Nanobody edits at the surface of the growth inhibitor PemK

The nanobody covers a patch of PemK made of a loop, the strand that follows it and one face of a helix. The patch combines exposed backbone and aliphatic side chains with several charged residues. All structures and binding changes described here are a model's predictions, not experimental observations.

PemK sequence: MNRLQVVPLTSNTGRLYPSEVVVTVGNQSSKAMADQLTTVAKERLTGKVGQLSRAELKGVEHVVKIQLGLPL

Starting nanobody: QVQLQESGGGLVQPGGSLRLSCAASGFTVRTRYMRWYRQAPGEEREFVAFIISGEDYTNYADSVKGRFTISRDNGKNTLYLQMNSLKPEDTAVYFCVAVHNPRNESWGQGTQVTVSS

Predicted starting complex, target first:
Amino acid sequence: MNRLQVVPLTSNTGRLYPSEVVVTVGNQSSKAMADQLTTVAKERLTGKVGQLSRAELKGVEHVVKIQLGLPL
Amino acid sequence: QVQLQESGGGLVQPGGSLRLSCAASGFTVRTRYMRWYRQAPGEEREFVAFIISGEDYTNYADSVKGRFTISRDNGKNTLYLQMNSLKPEDTAVYFCVAVHNPRNESWGQGTQVTVSS
């Protein structure tokens, strides 16, 4: 399969919309924007900048469920 | 009807501490994505801290990390913000926020915190 679903990050964390959560990547705070969940081709992933902790991944999972109206 | 009521604000000297409370009604704080925001005069509202439902993950704005702690008391249906080592730049109205769904947030009326030398 040549496609992935991704949740984009931005370093602008001053405002946090409902389906967003703060995580740390490369010692920098970012927010994950589950309202911008999208599909990308694998070729667009050009480098790994870090890995979320299990707790951070639960945070991202949580806001994805909120965005999609899934049971928490 | 969902309501959020903040309290515990006031005037404090630099280096001091305050604990803000947010009493919730119409929903259960334990099962909701909860946040604190603040707004200084002439500025936009700024994210301060959050806690997701289930207590699995909390995080903070960089400007308050290590000084502020978000928590909740499920028995009192209340969210807290413990603020230590307060600075003049922490002066703002602090708001409690509950995220219900992607298009619906509930906001309290806010409580004033003034840090003055």
């Amino acid at each position: 399969m040549n496609r992935l679903q991704v949740v984009p990050l931005t370093s602008n964390t001053g405002r946090l919309y409902p389906s967003e959560v703060v995580v740390t990547v490369g010692n920098q705070s970012s927010k994950a924007m589950a309202d911008q969940l999208t599909t990308v081709a694998k070729e667009r992933l050009t480098g790994k900048v870090g890995q979320l902790s299990r707790a951070e991944l639960k945070g991202v999972e949580h806001v994805v469920k909120i965005q999609l109206g899934l049971p928490l | 009807q969902v309501q959020l009521q903040e309290s515990g604000g006031g005037l404090v000297q630099p280096g001091g501490s305050l604990r803000l409370s947010c009493a919730a009604s119409g929903f259960t704080v334990r099962t909701r994505y909860m946040r604190w925001y603040r707004q200084a005069p002439g500025e936009e509202r700024e994210f301060v801290a959050f806690i997701i439902s289930g207590e699995d993950y909390t995080n903070y704005a960089d400007s308050v990390k290590g000084r502020f702690t978000i928590s909740r008391d499920n028995g009192k249906n209340t969210l807290y913000l413990q603020m230590n080592s307060l600075k003049p730049e922490d002066t703002a109205v602090y708001f409690c926020v509950a995220v219900h769904n992607p298009r619906n947030e509930s906001w309290g009326q806010g409580t004033q915190v003034t840090v003055s030398s």

Numbering is sequential along each chain, not by an antibody scheme. Edits are always to the binder, and each variant is made from and compared with the incumbent, the best design so far.

1. Tyr33→Gln, in CDR1, scores far below the starting design. The tyrosine hydrogen-bonds to the backbone of target Glu20 and lies against His62, Val63 and Ile66 of the helix. The variant has no reliable pose, but a flexible amide is presumably a poor substitute for a ring that bridges strand and helix.

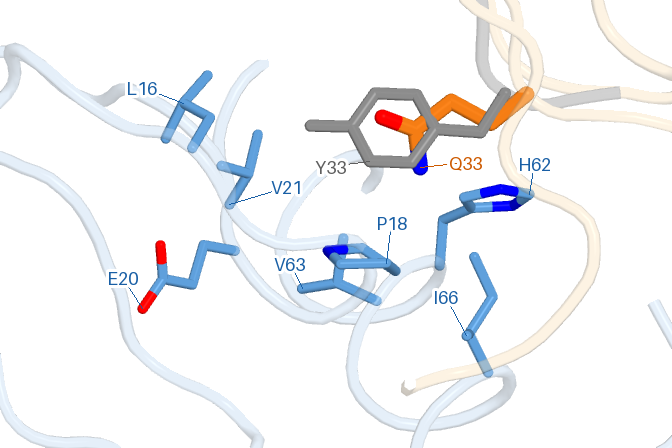
Tyr33→Gln near target Glu20, His62, Val63 and Ile66, with the old side chain gray, the new one orange and target residues blue. These views use one predicted model apiece and draw its polar contacts as dashes; the text counts only contacts that most of the models share.

2. With Val99→Pro and Pro102→Asp in CDR3, predicted affinity decreases sharply. Val99 normally rests on target Pro18, and Pro102 on target Ile66 and Gln67. The variant cannot be placed confidently. Relocating a proline may reshape the loop, and aspartate brings charge to a nonpolar contact, but the two effects cannot be separated.

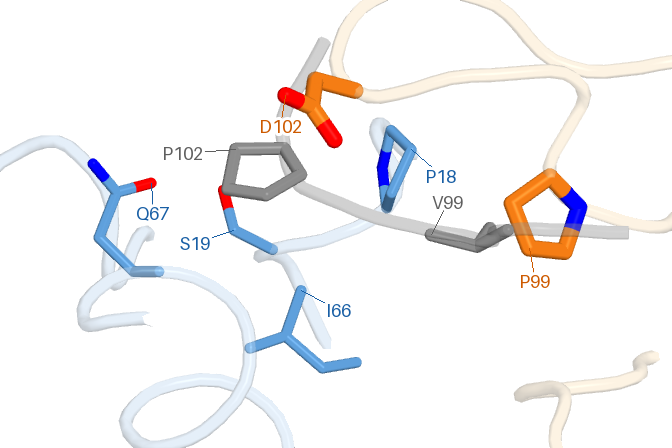
Val99→Pro and Pro102→Asp with target Pro18, Ile66 and Gln67.

3. Asn101→Ile, Pro102→Val and Glu105→Trp together are predicted to weaken binding greatly. In the incumbent, Asn101 only grazes target Pro18 and Ile66, Pro102 meets the helix, and Glu105 lies against Pro18. No dependable pose emerges, so the cause is uncertain, although added hydrophobicity alone evidently does not suffice in CDR3.

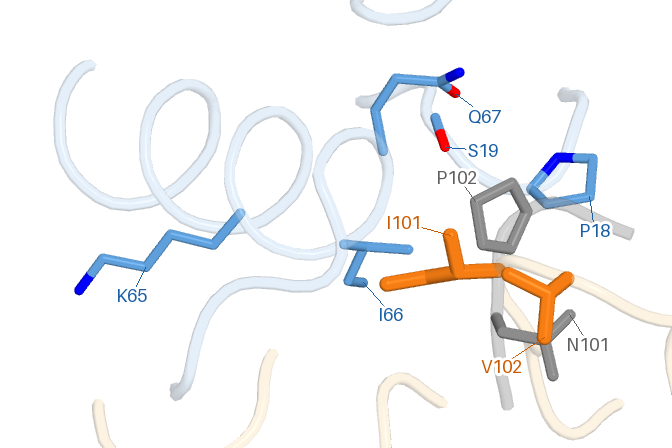
Asn101→Ile and Pro102→Val, overlaid on the earlier pose, near target Pro18, Ile66 and Gln67.

4. Thr31→Asn leaves predicted affinity essentially unchanged. Neither side chain makes lasting contact with PemK from this CDR1 position, which probably explains the indifference. The starting design remains the incumbent.

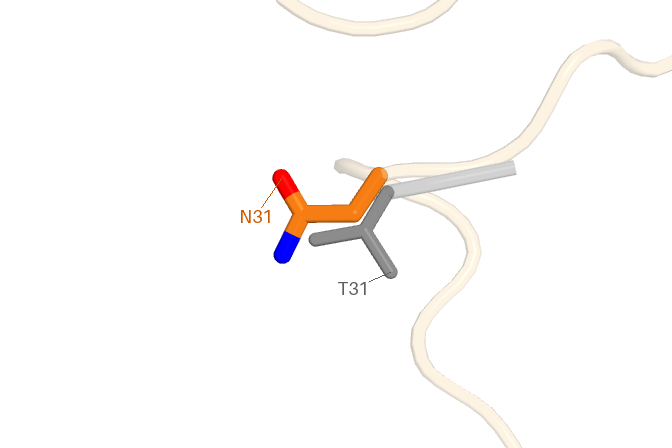
Thr31→Asn, with no target residue close enough to be drawn.

5. Asp56→Ser, in CDR2, scores above the incumbent and is carried forward. The aspartate lies against target Lys58, whereas the serine has no persistent contact. Binder Ser53, however, gains a hydrogen bond to target His62. Giving up an acid beside a lysine might seem costly, but the smaller, neutral residue may let the loop settle better against the helix.

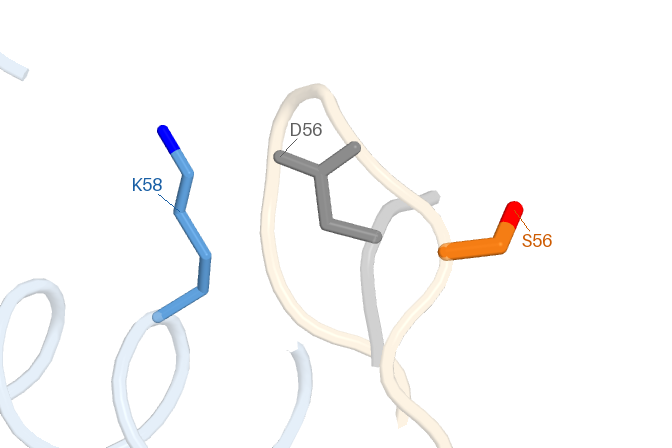
Asp56→Ser beside target Lys58.

6. Combining Thr31→Asn, Arg35→Phe and Val99→Ala causes a large decrease in predicted affinity. Arg35 hydrogen-bonds to the backbone of target Leu16, Tyr17, Pro18 and Glu20, which a phenyl ring cannot do. Alanine also offers target Pro18 less surface than valine. The pose is unresolved, and although the arginine's loss is a plausible cause, this variant does not isolate it.

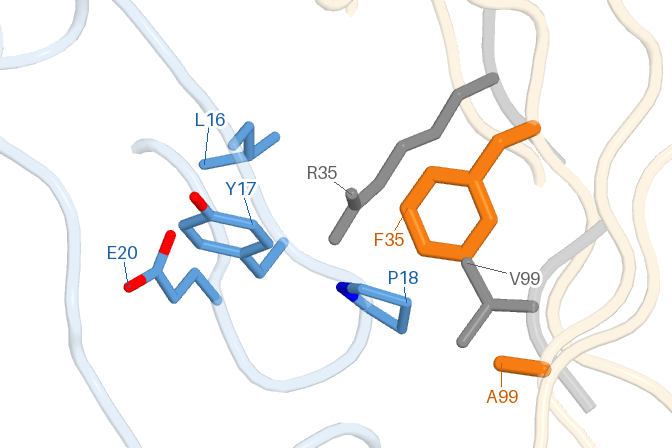
Arg35→Phe and Val99→Ala with target Leu16, Tyr17, Pro18 and Glu20.

7. Ile52→Leu is predicted to weaken binding. Isoleucine at this CDR2 position touches target Gly59 and His62, while leucine keeps only His62. Binder Tyr33 and Ser53 also lose contacts with His62, and binder Phe50 parts from target Leu16. Since the two side chains are isomers, shape probably matters more here than hydrophobicity.

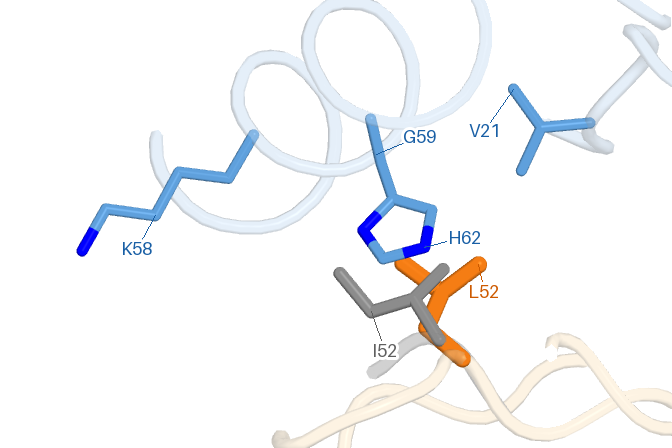
Ile52→Leu near target Val21, Gly59 and His62.

8. Tyr33→Phe scores below the incumbent. The ring still meets target His62, Val63 and Ile66 and adds Val21, but the hydrogen bond to the Glu20 backbone goes with the hydroxyl. Binder Arg35 and Tyr57 shift their packing a little. Set beside variant 1, this suggests that both ring and hydroxyl contribute.

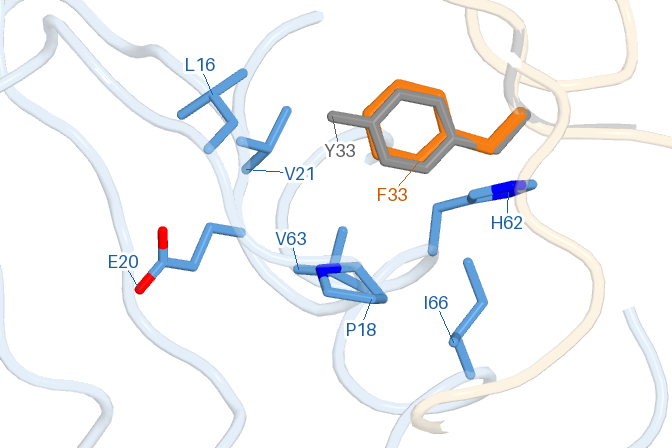
Tyr33→Phe among target Glu20, Val21, His62, Val63 and Ile66.

9. Predicted affinity decreases steeply with Arg35→Val. The short, nonpolar valine makes no sustained target contact, forfeiting the packing on Leu16 and the hydrogen bonds along the target backbone. Arginine's reach and multiple donors appear well matched to backbone carbonyls here, and this single edit supports the suspicion raised by variant 6.

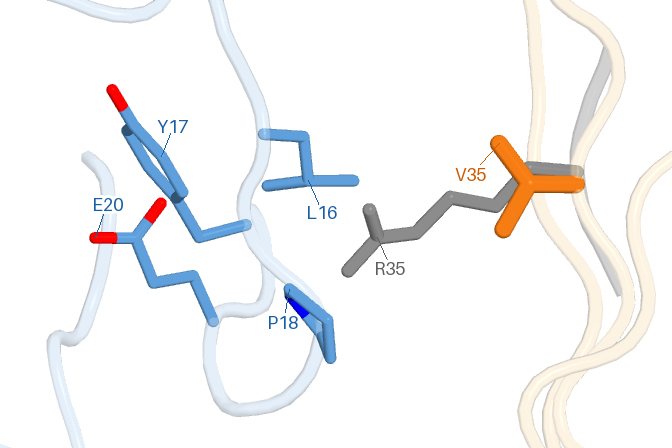
Arg35→Val facing target Leu16, Tyr17, Pro18 and Glu20.

10. Thr31→Asn, Arg32→Lys and Asn59→Trp are jointly predicted to strengthen binding, and all three enter the incumbent. Asn31 just brushes target His62, and position 32 stays clear of PemK. In CDR2, Trp59 gives up asparagine's hydrogen bond to the backbone of target Val22 but still packs there. Binder Ile52 gains target Val21 and Ser53 gains Lys58, while binder Tyr33 loses His62, and Arg35 and Phe47 each lose a backbone hydrogen bond. A broad indole covering valine may explain the gain, though it is not tested alone.

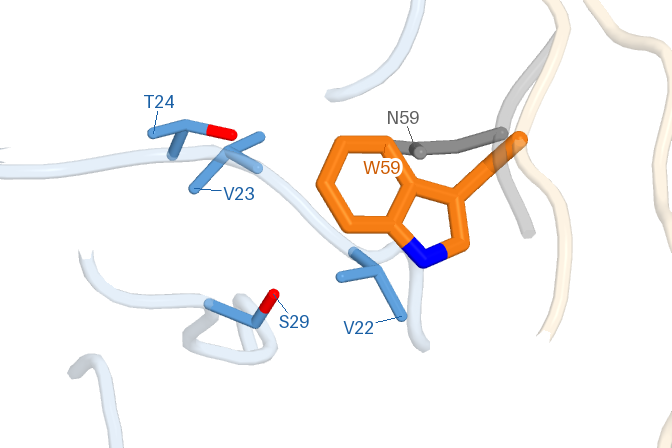
Asn59→Trp near target Val22, Val23 and Thr24.

11. The variant carrying Phe50→Leu, Ile52→Thr and Asn101→Ser scores far below the incumbent. Phe50, in CDR2, spans target Leu16, Val21 and Val22, but leucine reaches only Val21. Thr52 retains target His62 and loses Val21 and Gly59, while position 101 remains peripheral. New contacts from binder Trp59 and Val99 apparently cannot offset the thinner hydrophobic packing.

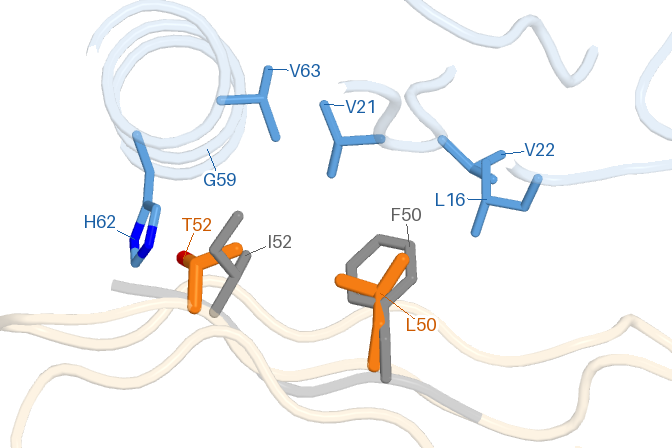
Phe50→Leu and Ile52→Thr with target Leu16, Val21, Val22, Gly59 and His62.

12. Phe50→Ile decreases predicted affinity. Isoleucine only skims target Leu16 and Val22 and misses Val21. Binder Phe47 picks up target Thr13 and Val22, but binder Ile52, Ser53 and Glu105 each lose a contact. The aromatic ring seems to fill a space that smaller aliphatic side chains leave partly empty.

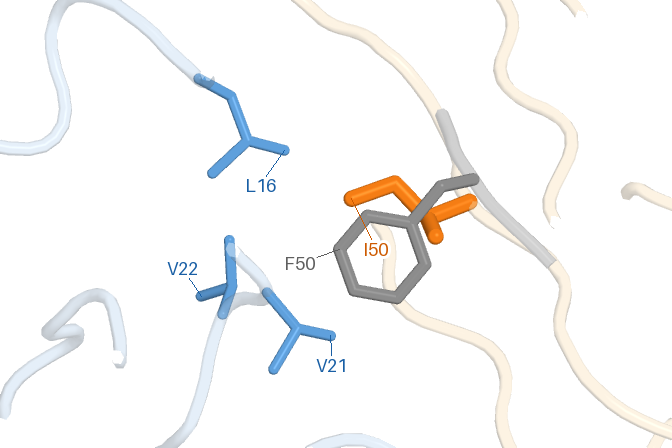
Phe50→Ile opposite target Leu16, Val21 and Val22.

13. With His100→Phe and Arg103→Tyr, predicted affinity increases, and both CDR3 edits are kept. Neither original residue contacts PemK consistently. Phe100 comes only marginally against target Ile66, as does Tyr103 against Pro18. Such faint contacts do not explain the gain, which might instead reflect the loop's conformation.

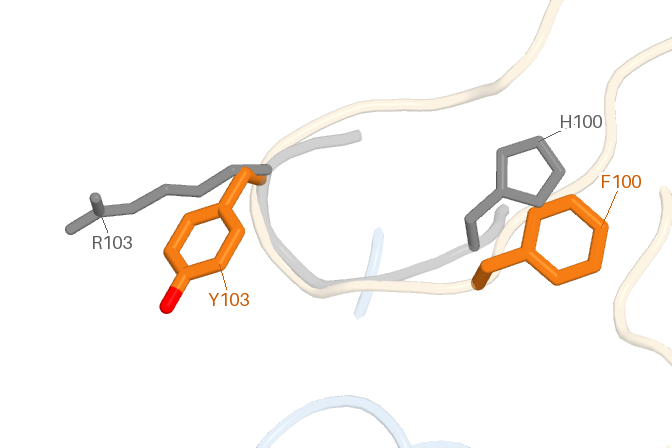
His100→Phe and Arg103→Tyr, with no target residue near enough to be shown.

14. Ile52→Ser with Pro102→Leu is predicted to weaken binding substantially. Ile52 covers target Val21, Gly59 and His62, and Pro102 sits on target Ile66 and Gln67. The model finds no convincing pose. Serine probably offers too little nonpolar surface, and leucine may loosen CDR3, but their separate costs are unknown.

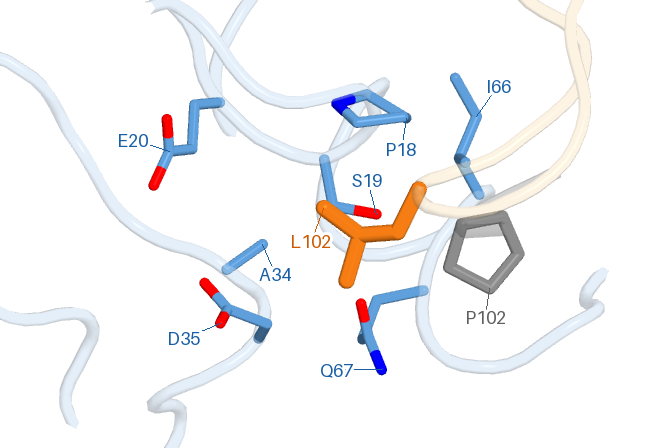
Pro102→Leu, overlaid on the earlier pose, near target Pro18, Ile66 and Gln67.

15. Lys32→Arg, Tyr33→Asp and Pro102→Ala together score far below the incumbent. Asp33 hydrogen-bonds to and rests on target His62, abandoning the tyrosine's contacts with Glu20, Val63 and Ile66. Ala102 preserves the proline's contacts, and Arg32 stays off the target. The pose shifts, with binder Arg35 trading its hold on target Leu16 and Glu20 for Pro18. Given variants 1 and 8, losing the tyrosine is a likely contributor.

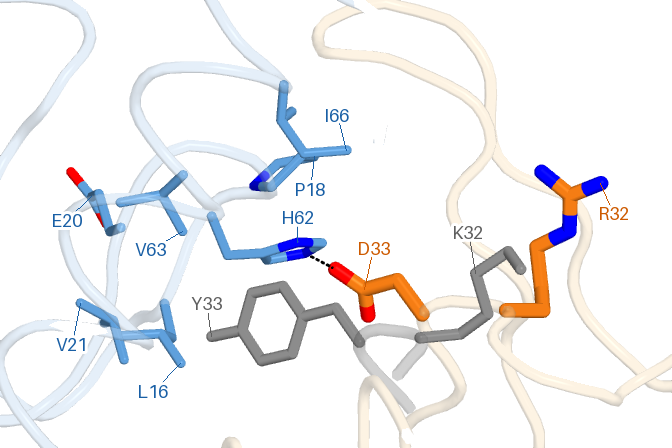
Tyr33→Asp and Lys32→Arg with target Glu20, His62, Val63 and Ile66.

16. A large decrease in predicted affinity follows Phe50→Leu, Ser53→Arg and Phe100→Arg. No trustworthy pose is obtained. The edits remove the ring covering target Leu16, Val21 and Val22, and put positive charges where the incumbent meets target Lys58 and grazes Ile66. Poorer packing and charge repulsion could both contribute.

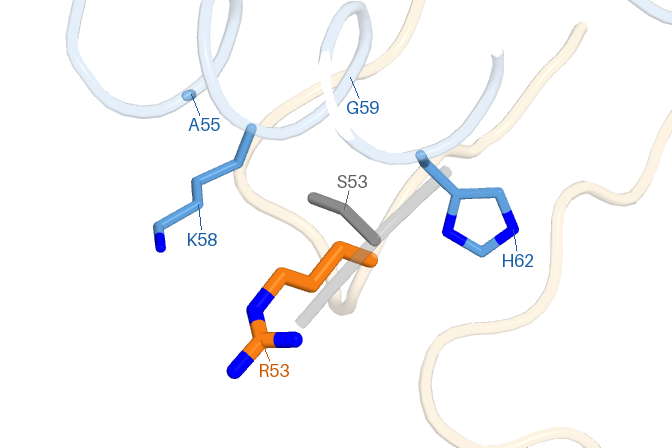
Ser53→Arg, overlaid on the earlier pose, near target Lys58 and His62.

The best design overall is variant 13, which scores far above the start and has a confidently predicted interface. It carries Thr31→Asn, Arg32→Lys, Asp56→Ser, Asn59→Trp, His100→Phe and Arg103→Tyr.

Final nanobody: QVQLQESGGGLVQPGGSLRLSCAASGFTVRNKYMRWYRQAPGEEREFVAFIISGESYTWYADSVKGRFTISRDNGKNTLYLQMNSLKPEDTAVYFCVAVFNPYNESWGQGTQVTVSS

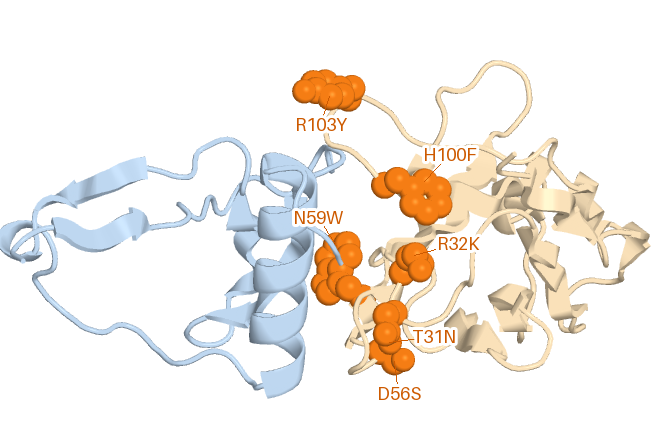
The final complex, with PemK pale blue, the nanobody pale orange and side chains that differ from the start as orange spheres.

Against PemK, the predictions favor hydrogen bonds to exposed backbone, surrounded by closely fitted hydrophobic packing. On the binder, position 35 calls for arginine's long, donor-rich side chain and position 33 for tyrosine's ring and hydroxyl. An aromatic Phe50 and a β-branched Ile52 cover the target from Leu16 and Val21 across to His62. Binder Tyr57 and Trp59 pack on target Val22, and binder Glu55 forms a salt bridge with target Arg54, although positions 55 and 57 are never varied.

The predictions also favor serine over aspartate at binder position 56 and, as a pair, aromatics at 100 and 103. Val99 and Pro102 seem worth retaining, though they are only ever edited alongside other residues. The changes they most consistently disfavor are removing the hydrogen-bonding groups at 33 or 35 and shrinking or reshaping the hydrophobic side chains at 50 and 52.